# Mutating a minibinder against a UPF0102 protein

An arginine stands out from a strand of the target, its long, positively charged side chain within reach of several parts of the binder. The target is the UPF0102 protein DRH79_02240 from a Cloacimonadota bacterium, and the binder is a 72-residue miniprotein. All structures and binding changes described here are computational predictions, not experimental observations.

Target sequence: MNLEHNKRLGQSGEDSAVDFLLSNGYKIITRNYHSAYGEIDIIALKDDTIVFIEVKTRSSNTEAALNSVSVSKQTKLTKTASIFLSQHTSYEQLATRFDVISIIHKSNRQQLNHLKDAF

Starting binder sequence: MIIVFIDLDRGIMVDLDNLEDKSDRQLEVLVEVYEEFDFGDSDYSPEQLAEARAAYEEAKRLLEERRRRRAA

Predicted starting complex, target first:
């Protein structure tokens, strides 16, 4: 399999979110962080703020609000973030933020929206 | 909120700010992505749709202006 071909054709929505964050000065701490309560897609750091990021990827034929995260999902993300912070005390004094990145994927093109402080 | 258009084949990611500073390739990606997607199915607010449309029109204007300067 050609690595250059894979970069051009196979990049997932989450990979695009990581590339976007890196291009905007974020440091990626971890991806797909799990807890008993749920999973956080991306945990990143910028300007002494720990940012917990939900990535939503969809085709253009489904209706979903770009900034919509159900109350149940918000609760799971918040509990998982609390566990992350308890296990990484070097971050305990930093501000925290929850963001949503929404990606509409069509062929080899994408629209990416970054909503800061989504909830 | 930040809106970004991405062309995976060319590896180009373009936001909608500071269009004058963007390369022709970035402006072309902006125009092509805008034209390809059906914004009627979009999650965008009316304000965001207006922002994307304004950027699209400006990108087209800049590309045309740059082509005219090269031809002169």
């Amino acid at each position: 399999m050609n690595l250059e071909h894979n970069k051009r054709l196979g990049q997932s929505g989450e990979d695009s979110a990581v590339d976007f964050l890196l291009s905007n000065g974020y440091k990626i701490i971890t991806r797909n962080y799990h807890s008993a309560y749920g999973e956080i897609d991306i945990i990143a750091l910028k300007d002494d703020t720990i940012v917990f990021i939900e990535v939503k990827t969809r085709s253009s034929n489904t209706e979903a609000a770009l900034n919509s995260v159900s109350v149940s999902k918000q609760t799971k993300l918040t509990k998982t973030a609390s566990i992350f912070l308890s296990q990484h005390t070097s971050y305990e004094q930093l501000a925290t933020r929850f963001d949503v990145i929404s990606i509409i994927h069509k062929s080899n093109r994408q629209q990416l929206n970054h909503l800061k402080d989504a909830f | 909120m930040i809106i970004v258009f991405i062309d995976l084949d060319r590896g180009i990611m373009v936001d909608l700010d500071n269009l004058e500073d963007k390369s022709d390739r970035q402006l072309e990606v902006l125009v092509e992505v805008y034209e390809e997607f059906d914004f009627g199915d979009s999650d965008y607010s009316p304000e965001q749709l207006a922002e994307a449309r304004a950027a699209y029109e400006e990108a087209k204007r800049l590309l045309e202006e740059r082509r005219r300067r090269r031809a002169a």

That arginine is the target's Arg109, and the binder's Asp7, Glu32 and Glu36 form salt bridges with it. The binder's first strand pairs with the target's through backbone hydrogen bonds at Gln110, Leu112 and His114. Each variant mutates the current lead, initially the starting binder, and is compared with it.

## D7L + F37D + Y44L

Problem: What follows from adding two leucines and an aspartate, in the first strand and the long loop between the helices?

Solution: The predicted effect is strongly negative, with no reliable binding arrangement. Leucine cannot keep Asp7's salt bridge to target Arg109 or Tyr44's hydrogen bonds to target Gln111 and Asn113. Aspartate replaces Phe37, whose ring rests against target Ile104, Lys106 and Arg109 through Gln111. Any of these changes could be responsible.

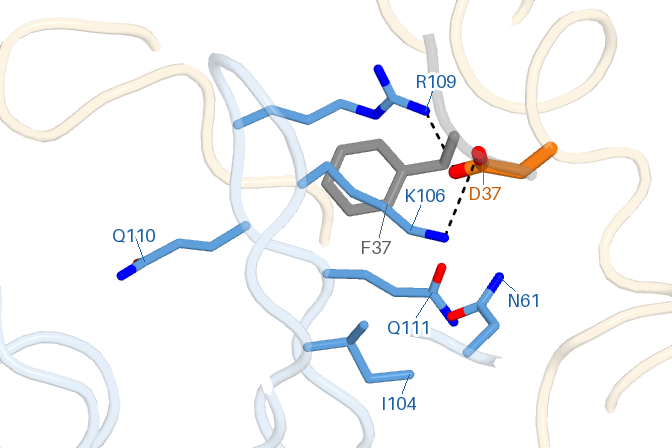
F37D near target Ile104, Lys106 and Arg109, with the old side chain gray, the new one orange and target residues blue. Throughout, dashed lines are the polar contacts of just the one model drawn; the text counts only contacts that most of the models share.

## I2R

Problem: How does arginine fare near the beginning of the first strand?

Solution: The predicted effect is neutral, and the current lead stays. The backbone hydrogen bond to target His114 survives, while Ile2's contact with target Phe20 gives way to a hydrogen bond with target Asn24. The polar gain may offset the hydrophobic loss.

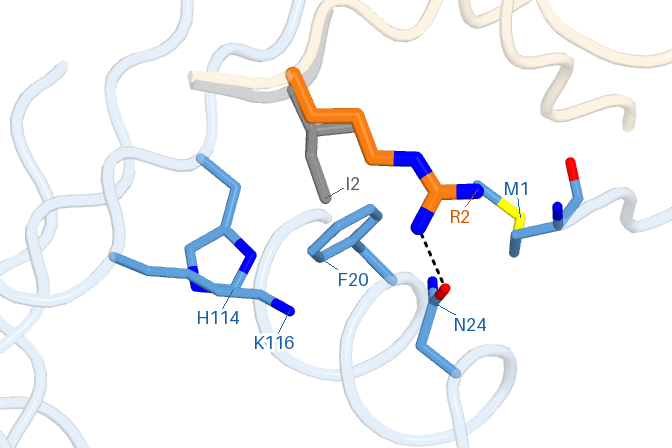
I2R with target Phe20, Asn24 and His114.

## I3T

Problem: What does threonine do at the next strand position?

Solution: Its predicted effect is positive, and I3T is carried forward. Ile3 only grazes target Leu112 and Asn113, whereas Thr3 hydrogen-bonds to that asparagine. Threonine probably suits this spot because it keeps the branched shape that strands favor while offering a hydroxyl to a polar neighbor. Binder Glu36 also gains a hydrogen bond to target Ser107.

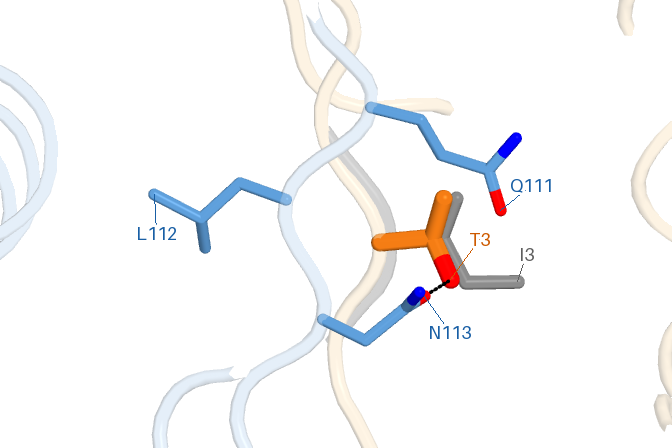
I3T beside target Gln111, Leu112 and Asn113.

## D9Y

Problem: What happens with tyrosine in the loop after the first strand?

Solution: The predicted effect is sharply negative, and the binder has no dependable placement. Asp9 touches and hydrogen-bonds to target Asn108. A bulky ring may fit this short loop poorly, and the mutation also removes a negative charge near target Arg109.

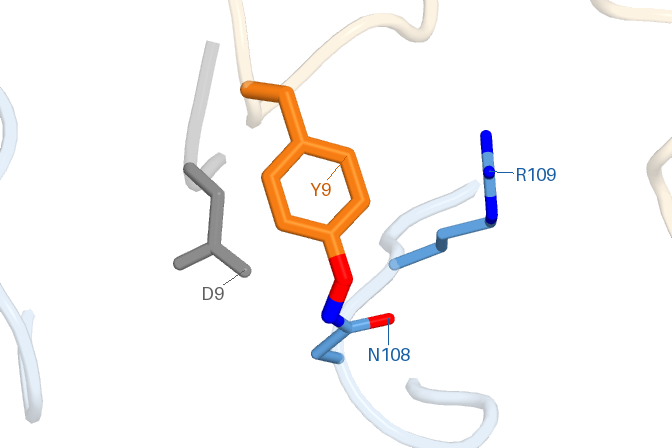
D9Y near target Asn108 and Arg109.

## T3D

Problem: How does aspartate compare with the new threonine?

Solution: The predicted effect is strongly negative. Thr3 hydrogen-bonds to target Asn113, but with Asp3 the complex becomes uncertain. Aspartate is charged and a poor strand former, unlike both isoleucine and threonine, so it may unsettle the strand pairing.

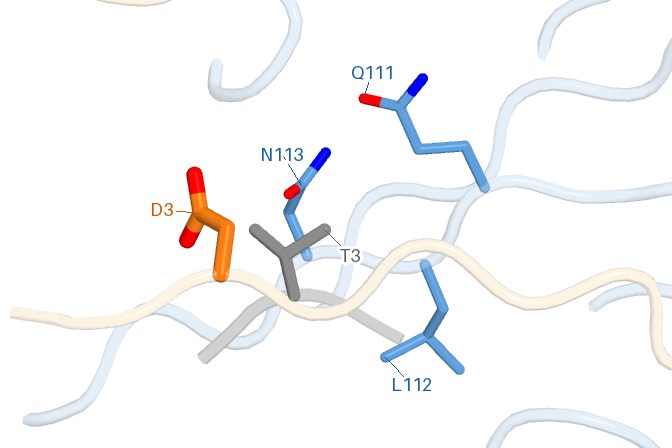
T3D overlaid on the earlier design's pose, with target Gln111, Leu112 and Asn113.

## L8R

Problem: What does arginine do just past the end of the first strand?

Solution: It has a large negative predicted effect. Arg8 keeps Leu8's contacts with target Asn108 and Gln110 and adds a hydrogen bond to the backbone of target Gln11. However, the binder shifts, and the hydrogen bonds from its Glu36 to target Ser107 and its Tyr44 to target Asn113 disappear. Accommodating the longer, charged side chain seems to cost more than the new bond repays.

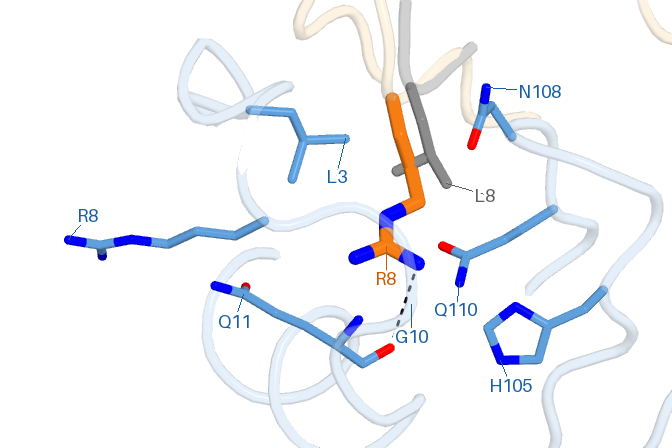
L8R with target Gln11, Asn108 and Gln110.

## E32R + E36K

Problem: What if two acidic residues of the first helix become basic?

Solution: The predicted effect is heavily negative, leaving no trustworthy complex. Both glutamates form salt bridges with target Arg109, and Glu36 also contacts target Lys106 and Ser107. Reversing the charges probably turns attraction into repulsion, though neither mutation is tested alone.

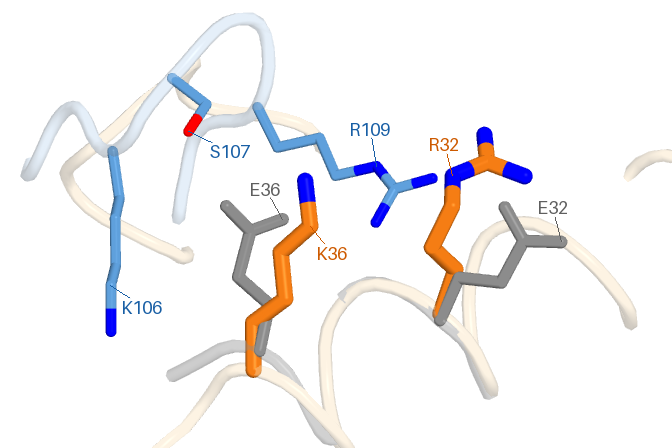
E32R + E36K overlaid on the earlier design's pose, with target Lys106, Ser107 and Arg109.

## L8M + E32D + F37H

Problem: What comes of three mutations that roughly preserve size or charge?

Solution: Together their predicted effect is strongly negative, and the binding position is unresolved. Methionine replaces a branched side chain beside target Asn108 and Gln110, and aspartate has less reach toward target Arg109. Histidine puts a smaller, more polar ring where Phe37 meets target Ile104 and its neighbors. Their separate costs are unknown.

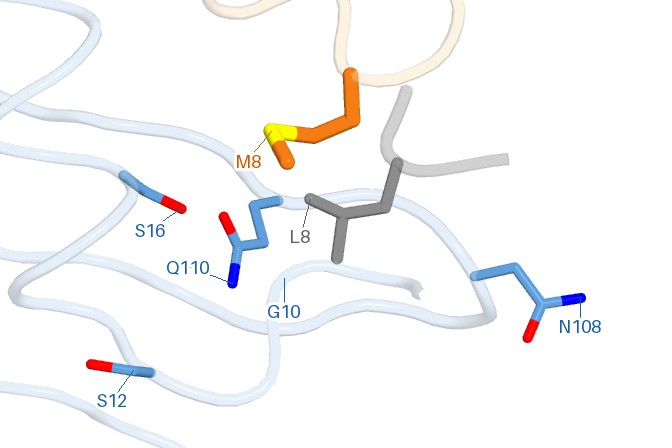
L8M near target Ser12, Asn108 and Gln110.

## S42G + D43G + R67Y

Problem: How do two glycines in the long loop and a tyrosine in the second helix affect the design?

Solution: The predicted effect is neutral, so none is kept. Ser42 and Asp43 only skim the target loop between Asn61 and Leu66, leaving little to lose. Gly42 stays marginal, and Gly43 makes a backbone hydrogen bond to target Asn67. Binder position 67 has no lasting contact before or after.

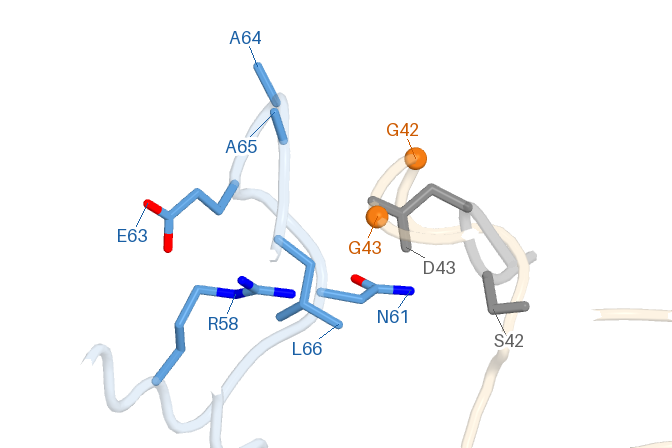
S42G + D43G beside target Asn61, Ala64, Ala65 and Leu66.

## E32Q + D43K

Problem: What happens when one acid becomes an amide and another becomes lysine?

Solution: The predicted effect is severely negative, with no convincing placement of the binder. Glutamine cannot preserve Glu32's salt bridge to target Arg109, while Asp43 only brushes target Ala64 through Leu66. The salt bridge is the likelier explanation, but lysine could also contribute.

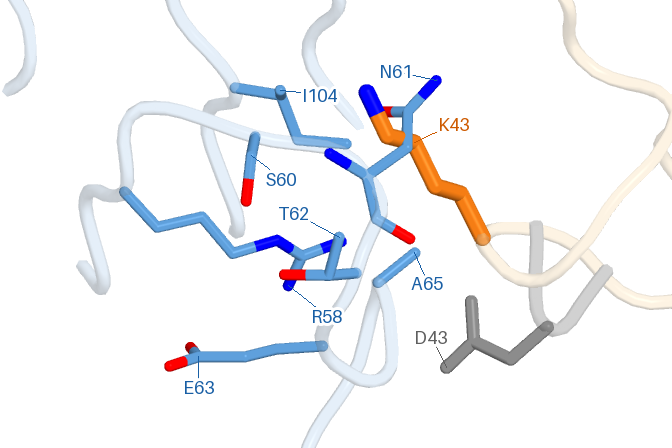
D43K overlaid on the earlier design's pose, with target Asn61, Glu63 and Ala65.

## D15S + D41K + Y44F

Problem: What results from a serine in the second strand, with lysine and phenylalanine in the long loop?

Solution: The predicted effect is positive, and all three enter the current lead. Position 15 stays clear of the target, and position 41 still only grazes target Asn61. Lacking a hydroxyl, Phe44 loses the hydrogen bonds to target Gln111 and Asn113 but still lies against Gln111.

Elsewhere, binder Ile6 and Leu8 gain contact with target Leu9, and binder Asp9 forms a salt bridge with target Arg8. These may help, but the contacts at the mutated positions do not explain the gain.

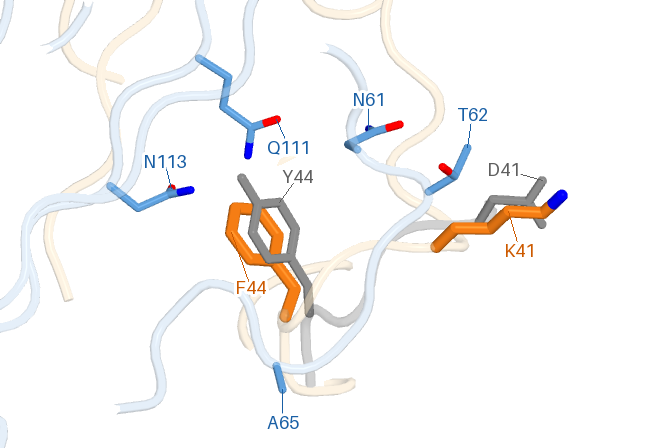
D41K + Y44F with target Asn61, Gln111 and Asn113.

## I2V + R25W + E36D

Problem: What is the effect of shortening two side chains and adding tryptophan to the first helix?

Solution: It is predicted to be strongly negative. Val2 keeps its contacts with target Phe20 and His114, and position 25 remains off the interface. Asp36 retains the salt bridge to target Arg109 and the backbone bond to Lys106, but loses the close fit against that lysine and the bond to target Ser107. The recent contacts with target Arg8 and Leu9 also vanish. Shorter reach at position 36 is one possible cause among the three mutations.

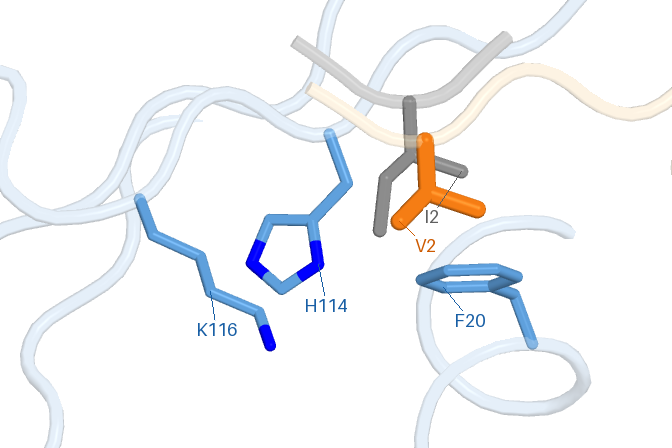
I2V beside target Phe20, His114 and Lys116.

## I6T

Problem: How does threonine fare farther along the first strand?

Solution: Here the predicted effect is strongly negative. Thr6 keeps the backbone hydrogen bond to target Gln110 but loses Ile6's side-chain contacts with target Leu9, Gln110 and Leu112. Binder Val4 also parts from Leu112, and the Leu8 and Asp9 of the binder lose target Leu9 and Arg8. The same swap that suits a polar neighbor at position 3 appears to loosen a hydrophobic cluster here.

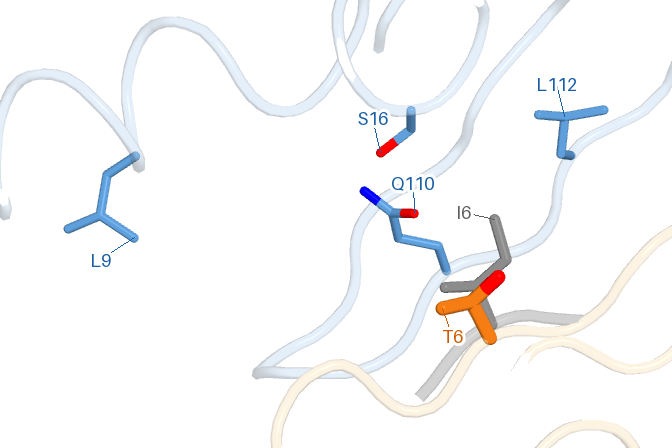
I6T among target Leu9, Gln110 and Leu112.

## L8M + D9Q + K41A

Problem: What do methionine and glutamine in the short loop do alongside alanine in the long one?

Solution: The predicted effect is negative, though less drastic. Met8 holds target Asn108 and Gln110 but loses target Leu9. Gln9 still touches Asn108, without Asp9's hydrogen bond to it or salt bridge to target Arg8. Position 41 stays peripheral, which points tentatively to the short loop.

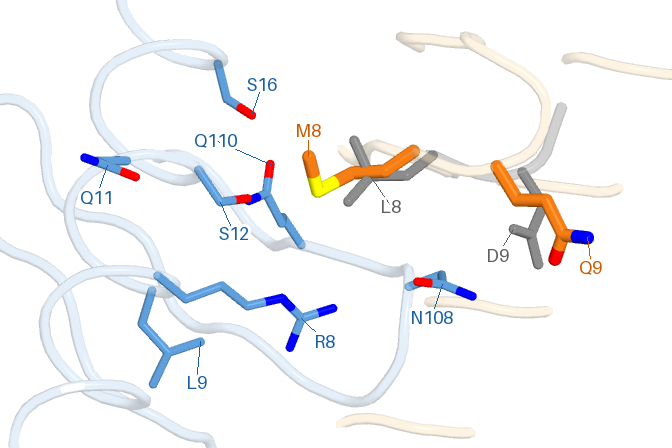
L8M + D9Q with target Arg8, Leu9, Asn108 and Gln110.

## F5M + R10Y + K41R

Problem: What follows from methionine in the first strand, tyrosine in the short loop and arginine in the long one?

Solution: The predicted effect is strongly negative, and no reliable complex emerges. Binder Arg10 sits near the like-charged target Arg109, so replacing it might be expected to help. But Phe5 also loses the ring that rests on target Gln111, which may outweigh any relief. Lys41 has little contact to lose.

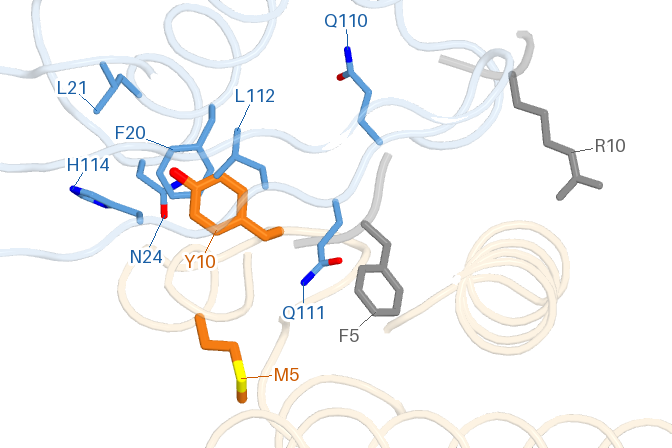
F5M + R10Y overlaid on the earlier design's pose, with target Phe20, Gln111 and Leu112.

## F5H + D43L

Problem: How does histidine in the first strand combine with leucine in the long loop?

Solution: The pair has a large negative predicted effect, leaving the binder's placement uncertain. Histidine puts a more polar ring against target Gln111, and leucine lacks the carboxylate of Asp43, which by now hydrogen-bonds to the backbone of target Leu66. Both variants that replace Phe5 fare badly, suggesting that it matters, although neither isolates it.

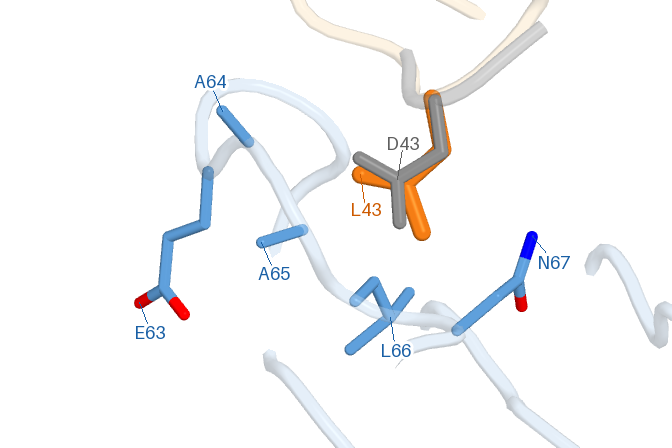
D43L overlaid on the earlier design's pose, with target Ala65, Leu66 and Asn67.

## S42Y + A52R

Problem: What do larger side chains in the long loop and second helix bring?

Solution: The predicted effect is positive, and both are carried forward. Ser42 hardly reaches target Asn61, whereas Tyr42 lies against target Leu66 and Ile104 and hydrogen-bonds to the backbone of target Ser60. Arg52 bonds to target Asn113, which Ala52 does not reach. Binder Lys41 also engages Ser60, and binder Phe44 meets Leu66.

These additions apparently outweigh lost contacts with target Leu9 and Ser107, though the credit cannot be divided between the mutations.

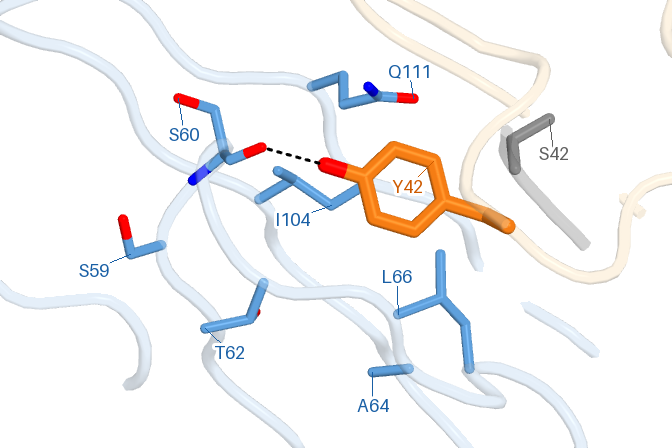
S42Y with target Ser60, Leu66 and Ile104.

## D9E + D43G + P46E

Problem: What changes with glycine in the long loop and glutamates in the short loop and second helix?

Solution: The predicted effect is neutral, and the current lead stands. Glu9 keeps its charge and touches target Asn108 but loses the hydrogen bond. Gly43 gives up Asp43's contacts with target Ala65 through Asn67, while position 46 stays off the interface. Binder Tyr42 gains some contact with target Ser60. The lost hydrogen bonds seem dispensable in this combination.

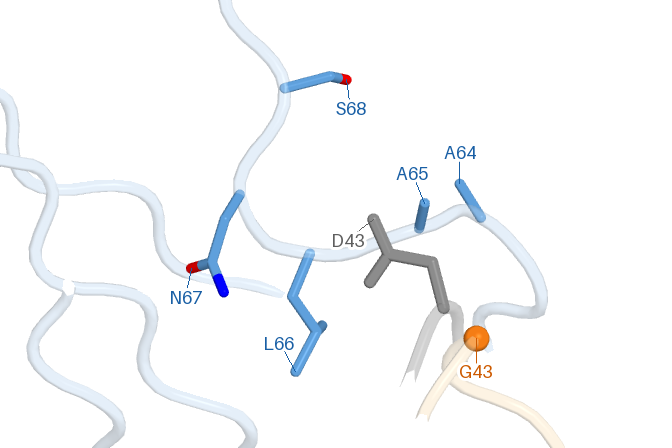
D43G beside target Ala65, Leu66 and Asn67.

## The final design

The best design carries I3T + D15S + D41K + S42Y + Y44F + A52R. Its predicted binding is far better than the starting binder's, and its interface is modelled with confidence.

Final binder sequence: MITVFIDLDRGIMVSLDNLEDKSDRQLEVLVEVYEEFDFGKYDFSPEQLAERRAAYEEAKRLLEERRRRRAA

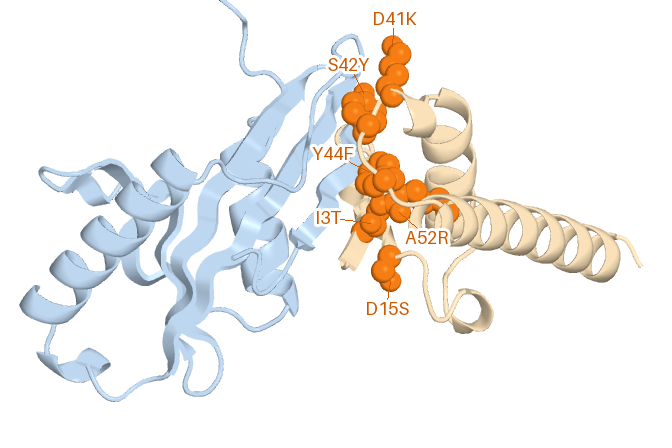
The whole final complex, with the target pale blue, the binder pale orange and side chains that differ from the start as orange spheres.

## What this target wants

The predictions favor a binder strand paired with target Gln110 through His114. Hydrophobic Val4 and Ile6 meet target Leu112, Phe5 covers target Gln111, and Thr3 offers a hydroxyl to target Asn113. Leu8 and an acidic residue at position 9 suit the loop beside target Asn108.

They also favor acids at binder positions 7, 32 and 36 around target Arg109, and aromatic rings at 37, 42 and 44 over the area around target Ile104 and Leu66, with Arg52 reaching Asn113. Much of this evidence comes from combined mutations. Binder position 2 tolerates arginine, and position 43 tolerates glycine.

The clearest things to avoid are aspartate at binder position 3, threonine at 6, arginine at 8, tyrosine at 9, and paired charge reversals facing target Arg109.